# Changing a minibinder against bacterial translation initiation factor IF-1

Target, IF-1: MHFGLGPAPARADRGSSRRRTNDAIVLEGTVTESLPNAMFRVELENGHFVLAHISGKMRMHYIRILPGDRVQVEVTPYDLQRGRITYRYK

Starting binder: PPETPEERFDRQMKRGLKRLPKKYKKYAKKIFKYLKKIFMKMVKEGFDPVVFLVKPPEGGSPDMAEFVILAPESKGEPPKYRITIKELIKLLQ

A model of the two together, with the target as the first chain:
Amino acid sequence: MHFGLGPAPARADRGSSRRRTNDAIVLEGTVTESLPNAMFRVELENGHFVLAHISGKMRMHYIRILPGDRVQVEVTPYDLQRGRITYRYK
Amino acid sequence: PPETPEERFDRQMKRGLKRLPKKYKKYAKKIFKYLKKIFMKMVKEGFDPVVFLVKPPEGGSPDMAEFVILAPESKGEPPKYRITIKELIKLLQ
């Protein structure tokens, strides 16, 4: 379906957080601190710190995250200070 | 005093290079120097980059891990550079 003759006039999916995660890199780190509202400070393997929330899927499955846990974190190029925890190792 | 961008690169790369597969550790200095040029070019252009070592997907070969340099940009496309260890070794031979 076409929306006109202009160059690539695709509808912007502006409200979807999933569009941001298409550019994300997946990194590993260790949770250093548990914070209010299911937020966590994570030290990534390169020593970079991010403030991360858990994924909706992990919240729906009641996955508990504690300081010391190893995790996967998605970080987008648009904000390197924040991330989304998507997996807890063992 | 605050950490300079060059000091940040050095710290982040030291951690990444420690995770380099043993057979590629002899390239560590070459990798460091090459990526530093790219990183510092972004700094000179007014960006604040971070360097990461991104592991390959589960089951992937270790030499398919990538060095990734990212700098956030609120307007337009963020500058970025990414290269696998395999490609980088081939480039630096």

All structures and binding effects here were computed, so read them as predictions rather than measurements.

## Phenylalanine 52 to leucine

Phe52, in the binder's first strand, rested against target Ile25, Leu27, Asn46 and His48. With leucine, predicted binding was far weaker. No reliable pose emerged, suggesting that this partly hydrophobic patch needed the larger ring.

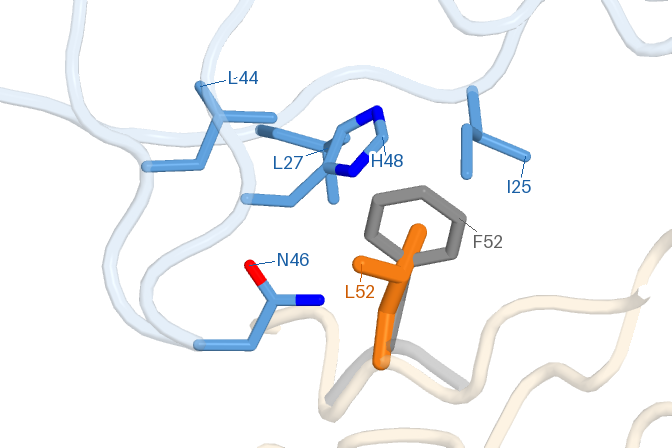
Phenylalanine 52 (gray) to leucine (orange), overlaid on the earlier pose, with target Ile25, Leu27 and His48 (blue). Only one of the repeated predictions is pictured each time, with dashes for its possible hydrogen bonds; only those that persist from model to model count as bonds in the text.

## Lysine 55 to glycine and proline 72 to lysine

In the binder's loops, Lys55 formed a salt bridge with target Glu28, and Pro72 touched target Leu80. The variant was far inferior by the score. It could not be placed with confidence, and either change might have been responsible.

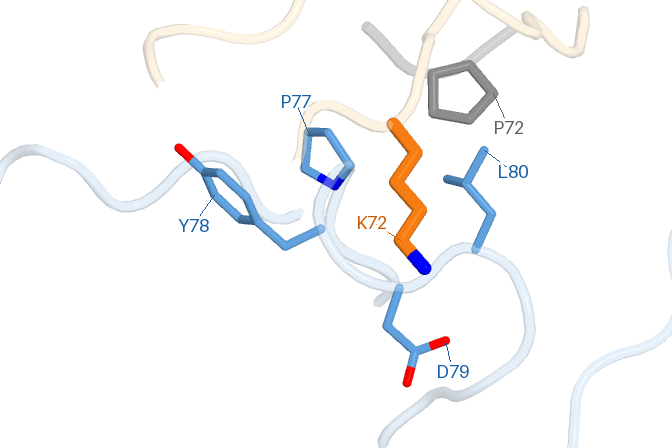
Proline 72 to lysine, with target Pro77, Tyr78 and Leu80.

## Glycine 16 to leucine

Gly16, in the binder's first helix, had no stable target contact. Leucine was predicted to boost binding, and this variant became the working design. Leu16 met target Glu45 and Asn46, probably filling empty space. The pose shifted, and binder Phe52 traded target Asn46 for Leu80.

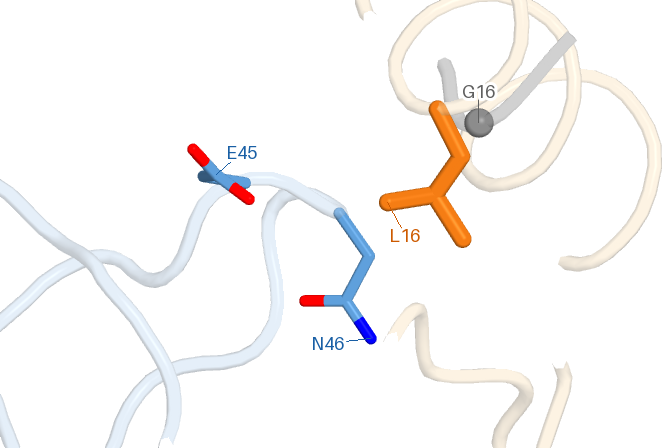
Glycine 16 to leucine, with target Glu45 and Asn46.

## Lysine 55 to arginine and alanine 71 to isoleucine

Binder Lys55 now touched target Glu28 and paired with target Glu45, while Ala71, in the second strand, had no lasting contact. Together the changes weakened predicted binding. In a shifted pose, Arg55 made a backbone hydrogen bond with target Val26 and a salt bridge with Glu28, and Ile71 grazed target Leu80. These contacts did not explain the decline.

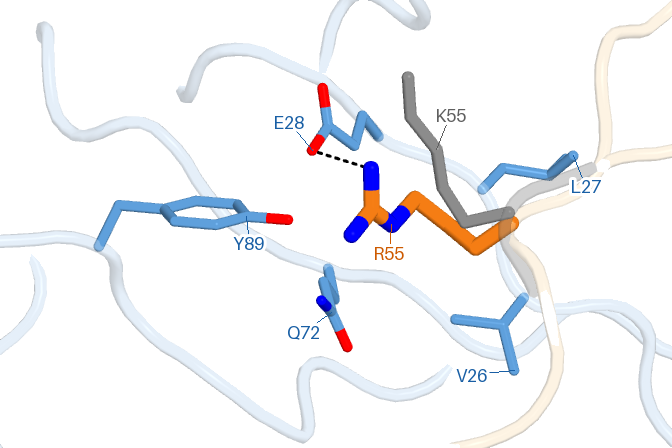
Lysine 55 to arginine, with target Val26 and Glu28.

## Arginine 15 to aspartate

Arg15, in the binder's first helix, formed a salt bridge with target Glu43 and lay against Asn46 and Gly47. Aspartate was inferior by the score. It kept only the Asn46 contact, and its negative charge may have suited this acidic area poorly.

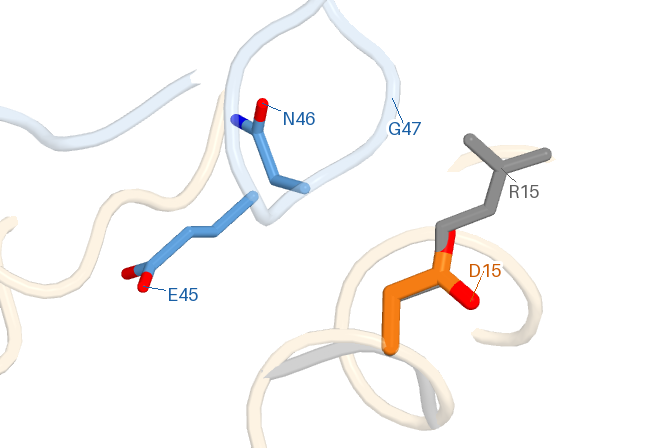
Arginine 15 to aspartate, with target Glu45, Asn46 and Gly47.

## Arginine 15 to proline

Proline next replaced the same arginine, the partner of target Glu43. Predicted binding stayed about level, and the working design kept arginine. Pro15 touched only target Asn46 in a shifted pose, so the salt bridge appeared dispensable.

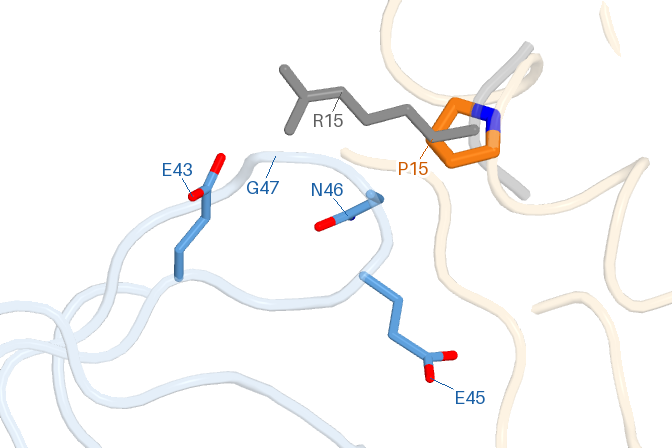
Arginine 15 to proline, with target Glu43 and Asn46.

## Arginine 15 to glycine

Glycine removed the side chain that had reached target Glu43, Asn46 and Gly47. This was predicted to diminish binding. The pose moved, and Gly15 only brushed target Glu45. Given the proline result, lost packing or added flexibility seemed likelier causes than lost charge.

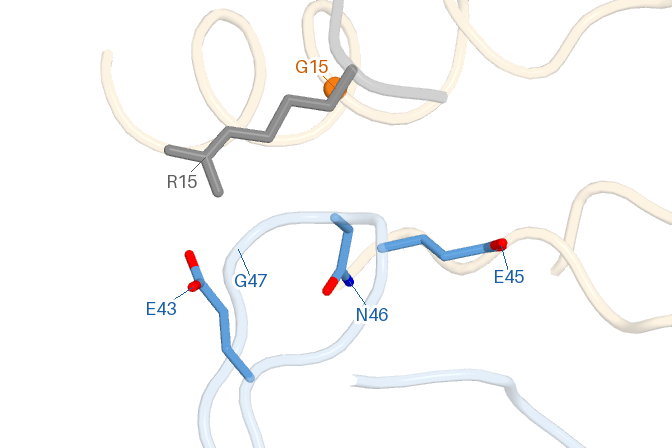
Arginine 15 to glycine, with target Glu43, Glu45 and Asn46.

## Valine 50 to asparagine

Val50, in the binder's first strand, leaned on target His48. Asparagine was superior by the score and joined the working design. Asn50 hydrogen-bonded to His48 and touched target Leu80, while binder Phe52 and Pro78 regained target Asn46 and Pro77, respectively. The amide probably offered the histidine a polar partner that valine could not.

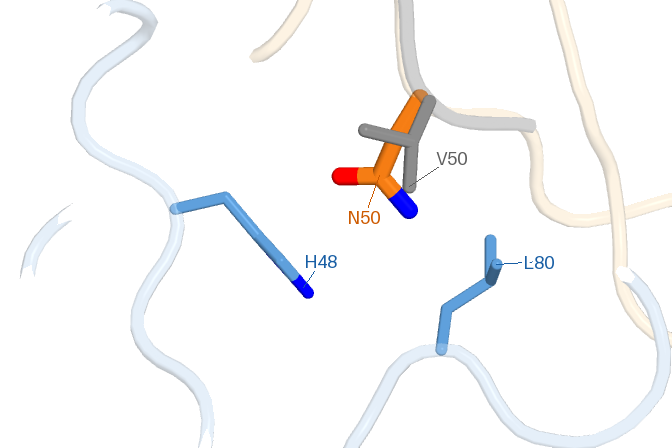
Valine 50 to asparagine, with target His48 and Leu80.

## Glutamine 12 to asparagine

Gln12, in the binder's first helix, sat against target Asn46. Shortening it weakened predicted binding. Binder Asn12 and Arg11 gained hydrogen bonds to the target backbone at Asn46 and Gly47, but Asn50 lost its bond to target His48 and its contact with Leu80. Those losses may have outweighed the gains.

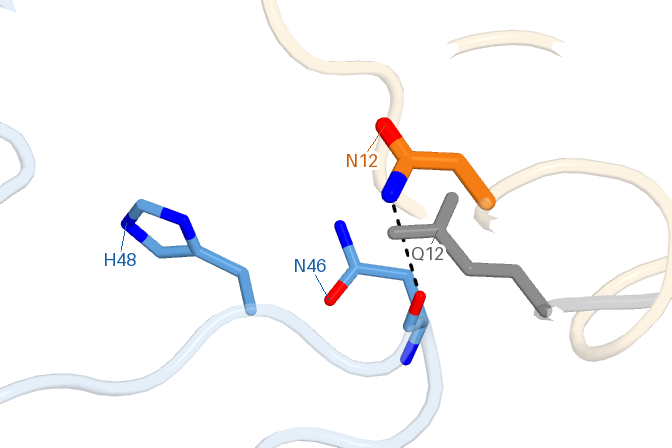
Glutamine 12 to asparagine, with target Asn46 and His48.

## Leucine 16 to arginine and phenylalanine 52 to histidine

Binder Leu16 touched target Glu45 and Asn46, while Phe52 covered target Ile25, Leu27, Leu44, Asn46 and His48. Predicted binding fell sharply with these changes. No dependable pose remained, plausibly because polar groups had replaced hydrophobic packing, though neither change was tested alone.

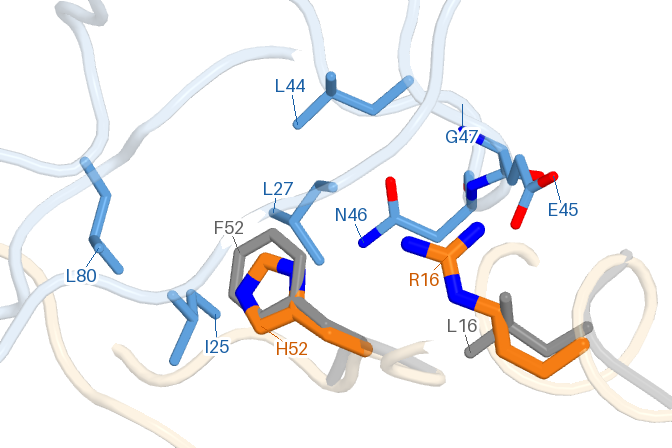
Leucine 16 to arginine and phenylalanine 52 to histidine, overlaid on the earlier pose, with target Ile25, Leu27 and Asn46.

## Glutamate 73 to proline

Glu73, in a binder loop, skimmed target Pro77 and Tyr78. The variant was comparable by the score and was not kept. Pro73 settled against Tyr78, a contact that apparently added little.

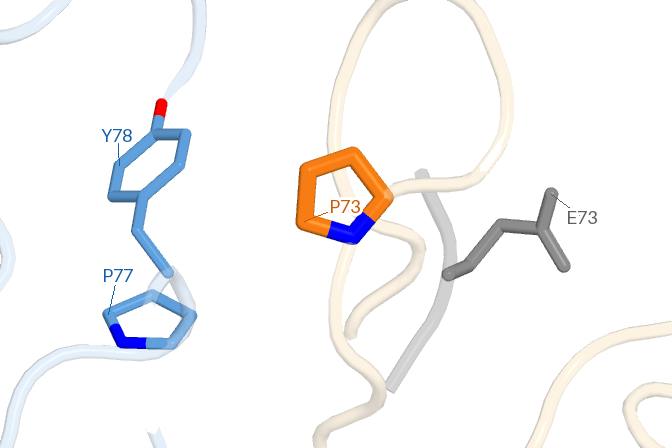
Glutamate 73 to proline, with target Pro77 and Tyr78.

## Glutamate 45 to lysine

The binder's own Glu45, in its second helix, had no regular target partner. Reversing its charge left predicted binding about the same, and the working design stood. Lys45 found no partner either, which probably explained the tolerance.

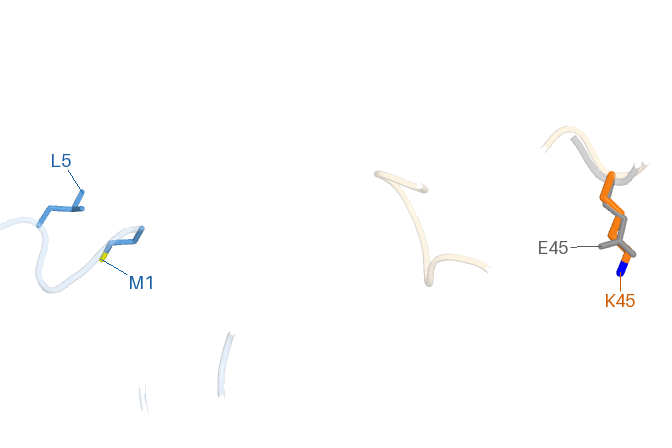
Binder glutamate 45 to lysine, with target Met1 and Leu5.

## Leucine 16 to glycine and phenylalanine 67 to tryptophan

Binder Leu16 lay against target Glu45 and Asn46, whereas Phe67, in the second strand, made no consistent contact. The pair was predicted to diminish binding greatly. Neither new residue engaged the target, the pose shifted, and binder Phe52 lost target Leu44. Binder Lys80 paired with target Asp23, but Lys55 approached the like-charged target Arg70. Undoing the earlier leucine gain probably contributed, while tryptophan's share remained unknown.

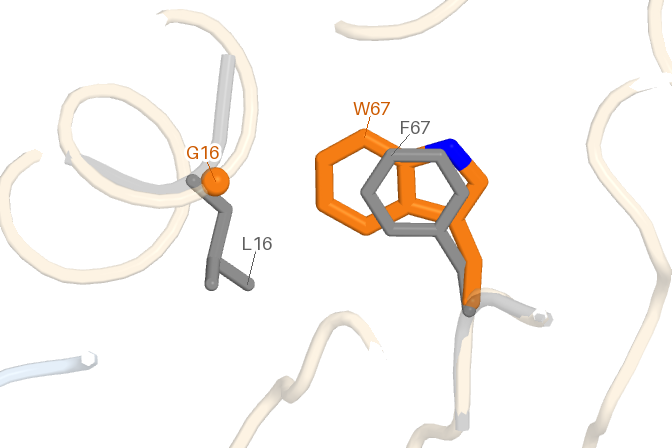
Leucine 16 to glycine and phenylalanine 67 to tryptophan, with the old binder overlaid on the new pose.

## Glutamate 45 to isoleucine

Binder Glu45, still without a stable contact, received a hydrophobic side chain. By the score, the variant was far inferior. Ile45 reached target Phe3, but that contact alone did not account for the drop.

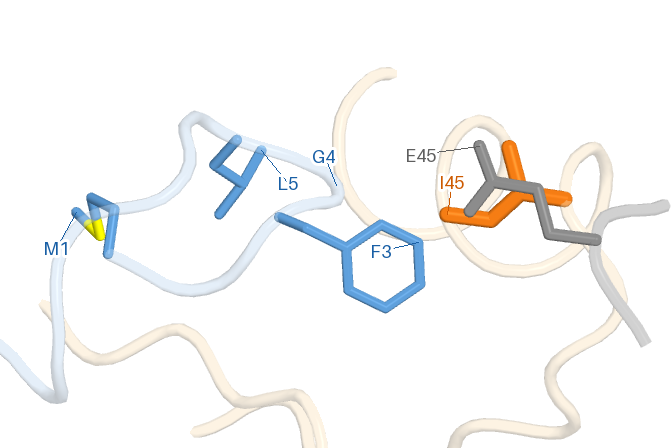
Binder glutamate 45 to isoleucine, with target Met1, Phe3 and Leu5.

## Glutamate 77 to arginine

Glu77, in a binder loop, lightly touched target Tyr78. Predicted binding was essentially unchanged, and arginine was not adopted. Arg77 held no steady contact and binder Asn50 lost target Leu80, apparently at little cost.

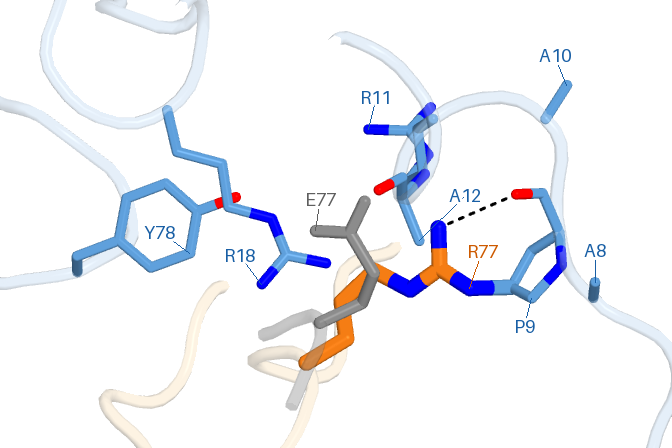
Glutamate 77 to arginine, with target Arg11, Arg18 and Tyr78.

## Arginine 19 to leucine and proline 79 to lysine

Arg19, in the binder's first helix, pressed against target Glu45 and formed a salt bridge with it. Pro79, in the third strand, had no persistent contact. Predicted binding grew stronger, and both changes entered the working design. Leu19 still touched Glu45, Lys79 found no partner, and binder Pro72 gained target Tyr78. Leucine may have suited the glutamate's carbon stem, but the gain could not be assigned to either change.

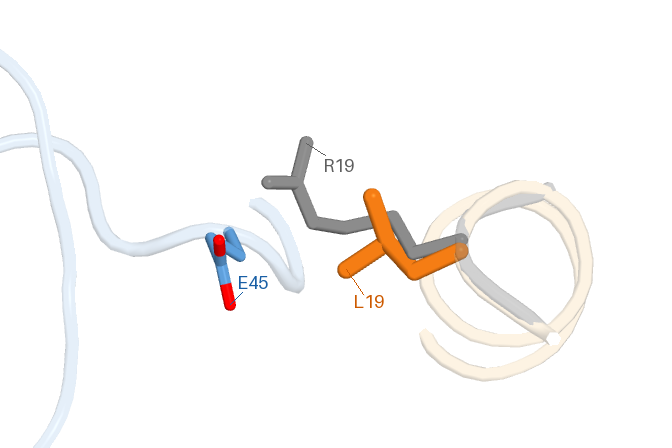
Arginine 19 to leucine, with target Glu45.

## Valine 43 to isoleucine and proline 57 to lysine

Neither Val43, in the binder's second helix, nor Pro57, in a loop, steadily touched the target. The variant roughly tied with the working design by the score and was set aside. Both new residues also stayed unengaged, consistent with their lack of effect.

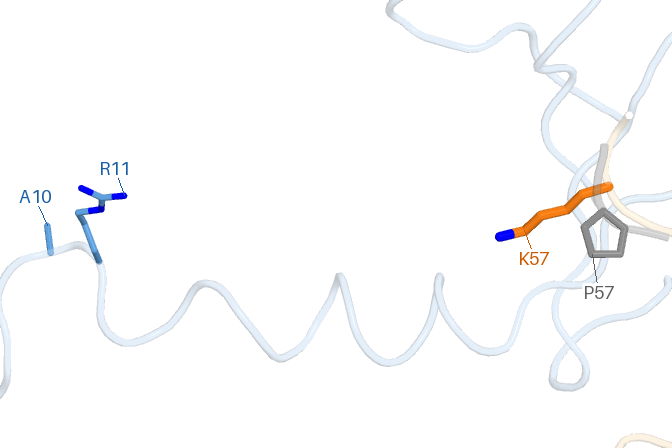
Proline 57 to lysine, with target Ala10 and Arg11.

## Phenylalanine 52 to tyrosine

Binder Phe52 nestled among target Ile25, Leu27, Leu44, Asn46, His48 and Leu80. Adding a hydroxyl made predicted binding much weaker. Tyr52 retained only Ile25, Leu27 and Asn46. Binder Asn50 also lost target His48 and Leu80, and binder Leu70 lost target Ile25. The pocket probably could not accommodate the extra polar group.

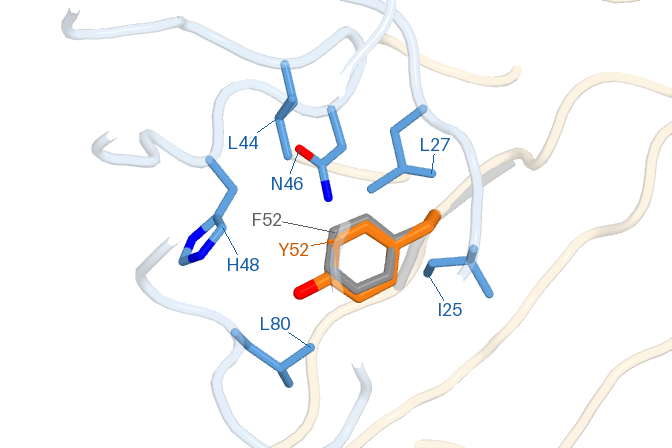
Phenylalanine 52 to tyrosine, with target Ile25, Leu27, Leu44, His48 and Leu80.

## The final design

The best design combined glycine 16 to leucine, arginine 19 to leucine, valine 50 to asparagine and proline 79 to lysine. It was far superior to the start by the score.

Final binder: PPETPEERFDRQMKRLLKLLPKKYKKYAKKIFKYLKKIFMKMVKEGFDPNVFLVKPPEGGSPDMAEFVILAPESKGEPKKYRITIKELIKLLQ

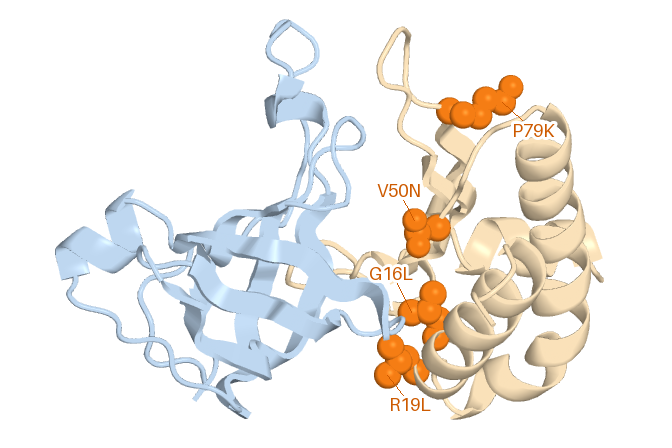
The final complex, with the target pale blue, the binder pale orange and the changed side chains as orange spheres.

## What IF-1 wanted from a binder

The predictions favored phenylalanine at binder position 52, set into the target patch around Ile25, Leu27 and Leu44, with asparagine at 50 hydrogen-bonding to target His48. Along the first helix, they favored glutamine at 12 and leucine at 16 against the target's Glu45 and Asn46 loop. Leucine at 19 was supported only together with lysine at 79, and position 15 accepted arginine or proline.

Around this core, the best model retained binder Val51's backbone hydrogen bond to target Asn46 and binder Lys55's salt bridge with target Glu28. The nonpolar binder residues Leu70, Pro72 and Pro78 covered target Pro77, Tyr78 and Leu80.

The predictions argued against leucine or tyrosine at binder position 52, glycine at 16, aspartate or glycine at 15, asparagine at 12 and isoleucine at 45.